Biochemist: The target is S-ribosylhomocysteine lyase from Sphingobacterium: MYTKEKAKVNSFTVDHTKLKQGIYAKTSSTNTSHLDNYTTYDIRMIRPNSAERMLSPEVMHTLEHCFATEIRTILGDEVIYVGPMGCCTGFYVVLAGTDKTPQDIAVLMKEVLEIILTEGYEVPFQNPVSCGNYTFMDFASSKQACTNFLQLINAAQLDFEYPYIEEN

The starting design is a 72-residue minibinder: SEEAREAERLLAEARREFGAAIEEYARRHGGKLDDTMILAKMAWKNLQRVTEPDAAFRLVRVAKRFRRKLAA

Where do they meet?

Structural biologist: The structures and binding effects here are all model predictions, not experimental findings. The binder uses helices 2 and 3. Its D35, I38, L39, M42 and F66 lie against a target surface that mixes nonpolar I74, L75, V107 and L108 with charged K100, D104 and E111. Binder N46 hydrogen-bonds to the target backbone, while lysines and arginines pair with the target's E70, D77, E78, E111 and E114.

Biochemist: Call the best design so far the template. Does D35L in the binder raise, lower or preserve binding?

Structural biologist: It lowers predicted binding, so the start remains the template. Both side chains rest on target V107 from helix 2. Binder I38 loses its contact with that valine, while binder R65 gains one with target I115. Extra hydrophobicity at 35 apparently offers no benefit.

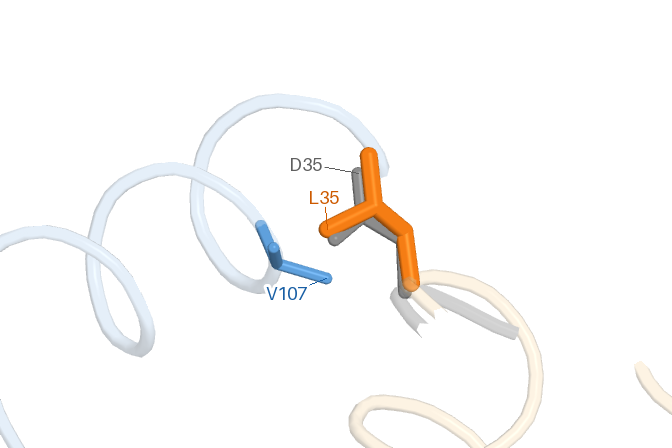
D35L beside target V107, with the old side chain gray, the new one orange and target residues blue. Dashes in these pictures mark polar contacts in a single prediction; only those that persist from model to model count as bonds in the text.

Biochemist: If we make I38E, do we lose affinity?

Structural biologist: No, we are predicted to gain it, and this becomes the template. Isoleucine lies against target D104 and V107; glutamate gives up that packing and brings a negative charge near D104, which looks unfavorable. The gain may come from helix 3, where binder V62, R65 and K69 now pack against target T73, I115 and E111, respectively.

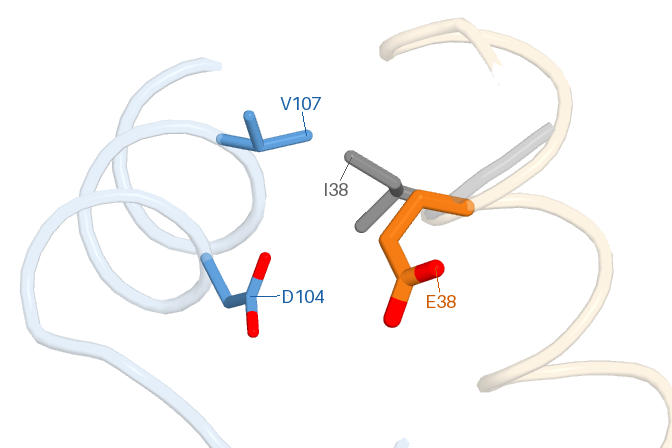
I38E with target D104 and V107.

Biochemist: Explain briefly how L59F changes binding.

Structural biologist: It sharply erodes predicted binding, so L59 stays. Either residue meets target T73 from helix 3. Binder V62 gains target I115, but binder M42 and K69 lose packing against target L108 and E111. The ring may be too bulky for the helices to seat as before.

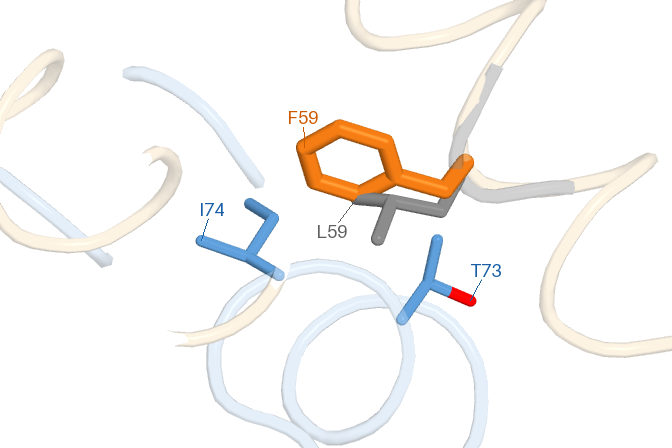
L59F with target T73 and I74.

Biochemist: Does R65L raise, lower or preserve binding?

Structural biologist: It greatly lowers modelled binding, and the template stands. From helix 3, arginine forms salt bridges with target E111 and E114 and leans on E114 and I115. Leucine only grazes I115. Binder V62 picks up that isoleucine, but this probably cannot replace the lost charge pairing.

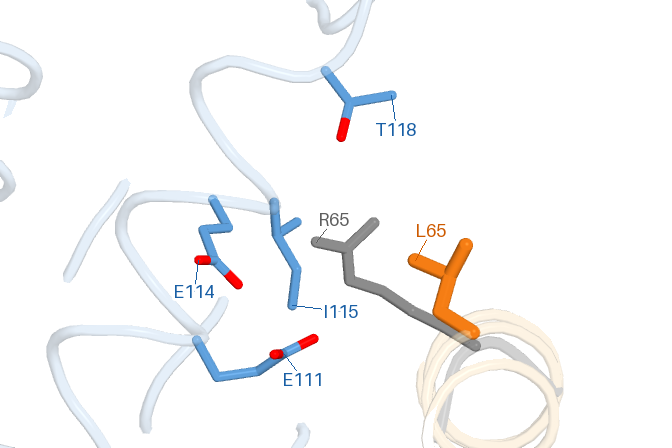
R65L with target E111, E114, I115 and T118.

Biochemist: If we make L39K, do we lose affinity?

Structural biologist: Yes, predicted affinity falls steeply, so we keep L39. This helix 2 leucine sits against target E111. Lysine might seem a natural partner for a glutamate, but the design has no reliable bound arrangement, so its contacts cannot be read.

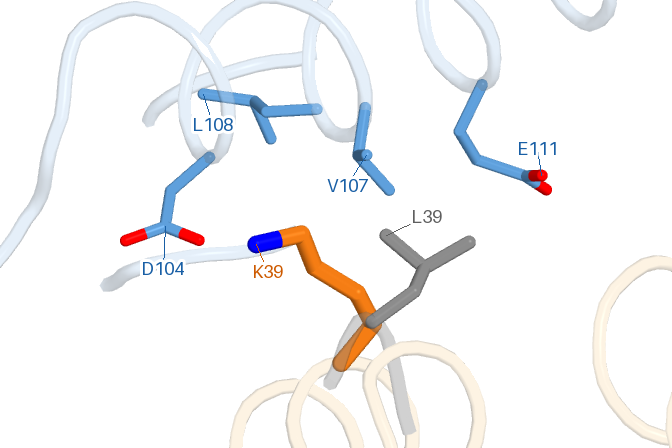
L39K with target D104, V107, L108 and E111.

Biochemist: How does L39R change binding?

Structural biologist: It severely erodes computed binding and is set aside. Again the placement is uncertain. Both basic replacements suggest that leucine's nonpolar packing matters more here than a possible charge pair with target E111.

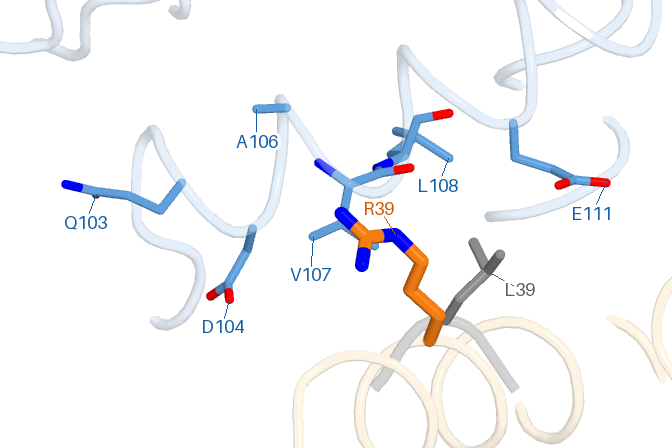
L39R laid onto the earlier design's pose, with target Q103, D104, A106, V107, L108 and E111.

Biochemist: Does A43V raise, lower or preserve binding?

Structural biologist: It raises predicted binding and joins the template. Alanine and valine both just brush target I74 from helix 2. However, binder V62 now settles against target I74 and I115, while binder F66 loses target I74 and binder K69 stops packing against target E111. The branched side chain may help indirectly, by adjusting how helix 3 sits.

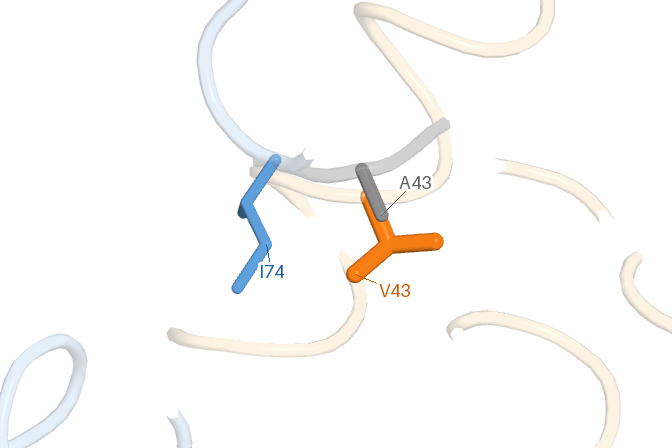
A43V with target I74.

Biochemist: If we make F66V, do we lose affinity?

Structural biologist: No, predicted affinity rises, and the template now carries I38E, A43V and F66V. The helix 3 phenylalanine presses on target E111, which valine scarcely reaches. Binder R65 trades packing against target E114 for a salt bridge with it, and binder L39 loses contact with target L108. Removing the ring may leave more room for charge pairing.

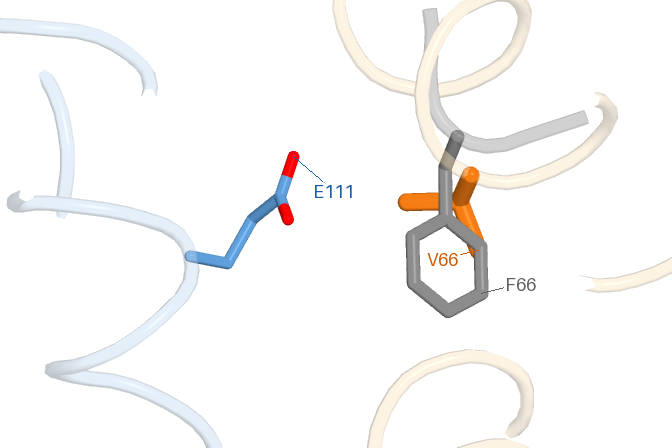
F66V with target E111.

Biochemist: How does E38K change binding?

Structural biologist: It leaves predicted binding about as is, so E38 stays. Lysine replaces the like-charge encounter with target D104 by a salt bridge and also touches target V107. That looks favorable, and the contacts do not explain the lack of a gain.

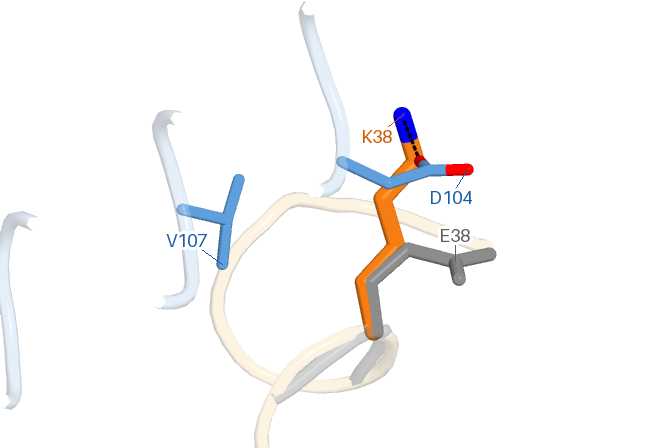
E38K with target D104 and V107.

Biochemist: Does A71L raise, lower or preserve binding?

Structural biologist: It roughly preserves modelled binding and is not carried forward. Near the end of helix 3, neither residue makes lasting contact with the target, so the larger side chain presumably has nothing to bury there.

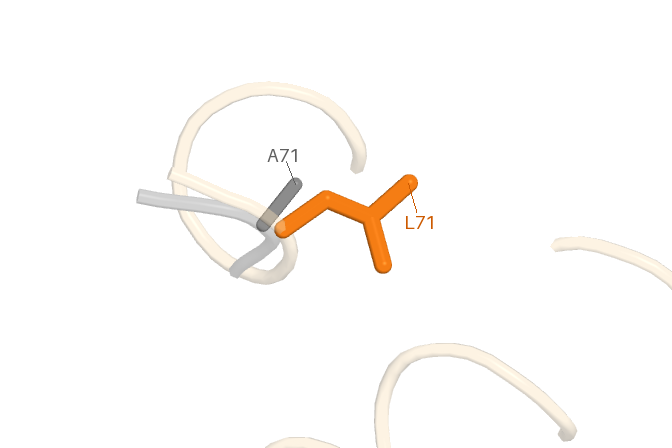
A71L, with no target residue near enough to draw.

Biochemist: If we make E38R, do we lose affinity?

Structural biologist: No, predicted affinity is about the same, and the template is unchanged. Arginine pairs with target D104 where glutamate presents a like charge. As with lysine, the bridge brings no clear benefit, perhaps because surrounding water weakens both attraction and repulsion.

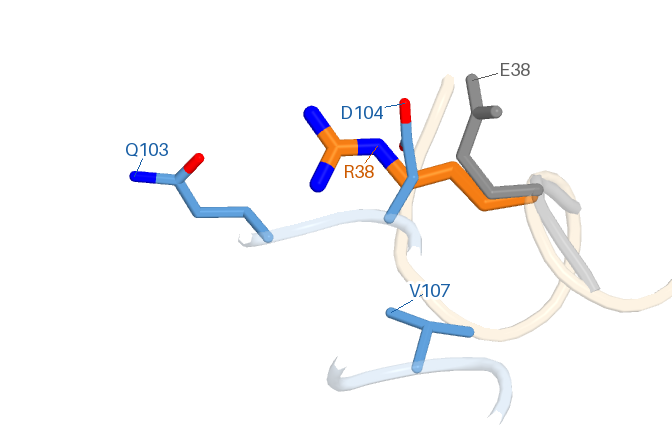
E38R with target Q103, D104 and V107.

Biochemist: Explain briefly what N46R does to binding.

Structural biologist: It erodes predicted binding drastically, so N46 remains. In the template, this helix 2 asparagine hydrogen-bonds to the backbone of target T73 and nestles against I74 and L75. The arginine design cannot be placed with confidence. A close approach to the backbone plausibly suits a short amide better than a long, charged chain.

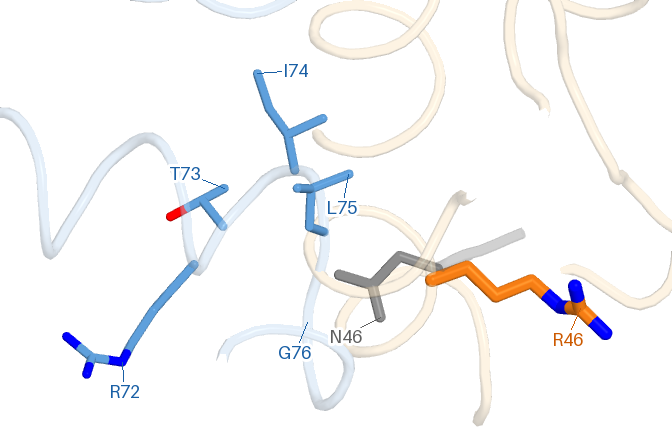
N46R laid onto the earlier design's pose, with target R72, T73, I74, L75 and G76.

Biochemist: Does E38Y raise, lower or preserve binding?

Structural biologist: It more or less preserves computed binding, and we keep E38. Tyrosine removes the like charge and lies against target D104 and V107, but binder M42 and K45 lose packing against target D104 and E78. These effects may cancel.

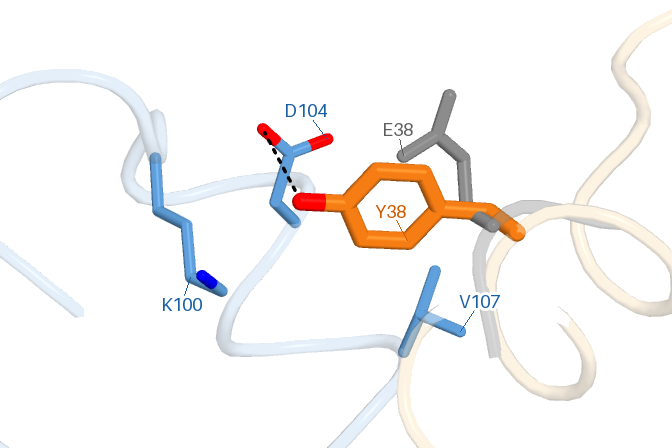
E38Y with target K100, D104 and V107.

Biochemist: If we make R49N, do we lose affinity?

Structural biologist: No, affinity is expected to stay about level, and the template keeps R49. Arginine reaches from helix 2 to form a salt bridge with target D77, whereas asparagine has no persistent partner. That bridge seems dispensable.

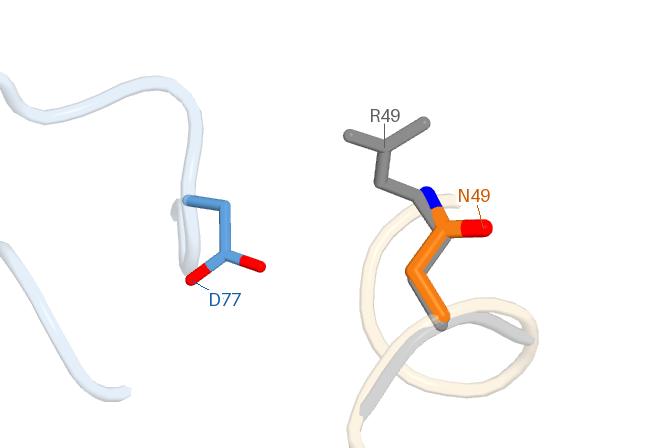
R49N with target D77.

Biochemist: How does R49I change binding?

Structural biologist: It erodes predicted binding and is dropped. The bridge to target D77 goes, but it also goes with asparagine, so that alone is an unlikely cause. Here binder K45 and V62 also lose packing against target E78 and I115, and binder R65 loses its bridge to target E114. A branched, nonpolar residue at 49 may unsettle the wider interface.

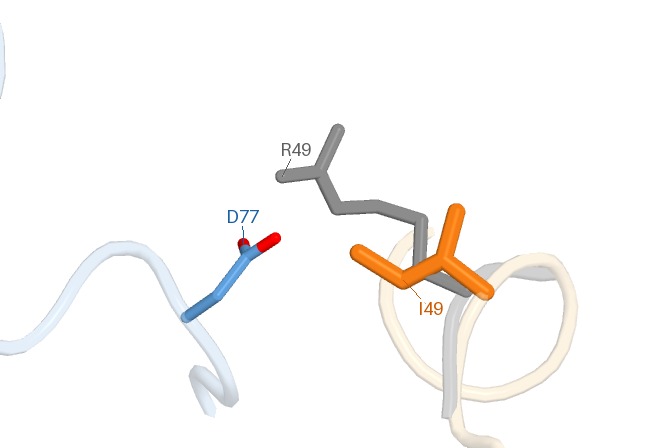
R49I with target D77.

Biochemist: Does L59N raise, lower or preserve binding?

Structural biologist: It lowers modelled binding, so leucine stays. Asparagine still meets target T73, but binder K45 and V62 lose their packing against target E78 and I115. Taken with L59F, this suggests that both leucine's size and its nonpolar character matter.

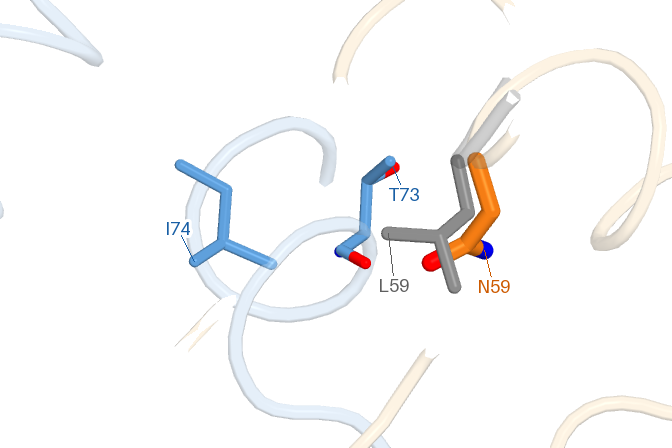
L59N with target T73 and I74.

Biochemist: If we make M42V, do we lose affinity?

Structural biologist: Yes, predicted affinity falls, and M42 is retained. Methionine extends from helix 2 across target L75, K100, D104 and L108. Valine reaches only L75, and binder K45 stops packing against target E78. Valine is probably too short to fill this space.

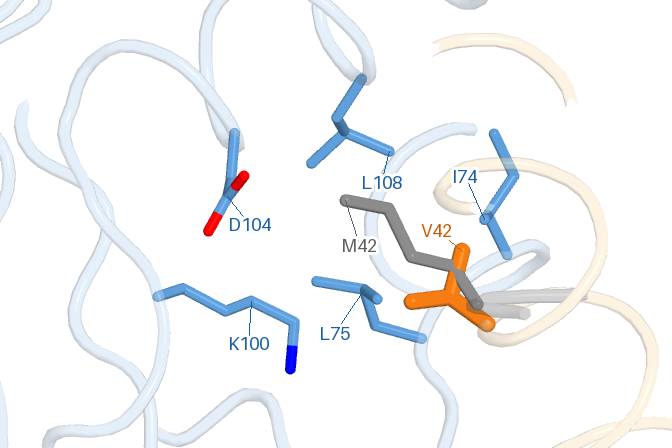
M42V with target I74, L75, K100, D104 and L108.

Biochemist: Which design is best overall?

Structural biologist: The one with I38E, A43V and F66V, which has a confidently modelled interface and is predicted to bind far better than the start: SEEAREAERLLAEARREFGAAIEEYARRHGGKLDDTMELAKMVWKNLQRVTEPDAAFRLVRVAKRVRRKLAA

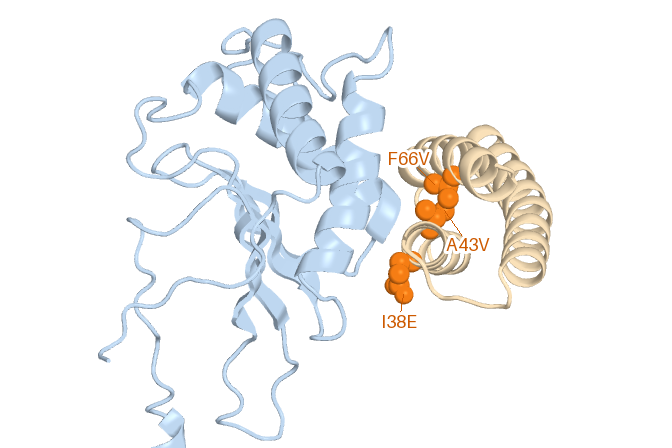
The final complex, with the target pale blue, the binder pale orange and the side chains changed by I38E, A43V and F66V as orange spheres.

Biochemist: What does this target want from a binder?

Structural biologist: The predictions favor well-fitted nonpolar side chains alongside a few specific polar ones. On binder helix 2, that means leucine at 39 against target E111, a long, flexible methionine at 42 spanning target L75 and L108, and a compact asparagine at 46 for the backbone of target T73. On helix 3, they favor leucine at 59 against target T73 and arginine at 65 pairing with target E111 and E114. Valine is preferred to alanine at binder position 43 and to phenylalanine at 66, probably through effects on neighbors. Binder K45, R58, V62 and K69 also make contacts, though no change tests them.

Binder position 38 accepts glutamate, lysine, arginine or tyrosine about equally, with isoleucine trailing glutamate, and 49 accepts arginine or asparagine. The predictions disfavor leucine at 35 or 65, positive charge at 39, valine at 42, arginine at 46, isoleucine at 49, and phenylalanine or asparagine at 59. Although the site is rich in acidic residues, adding a salt bridge does not by itself improve predicted binding.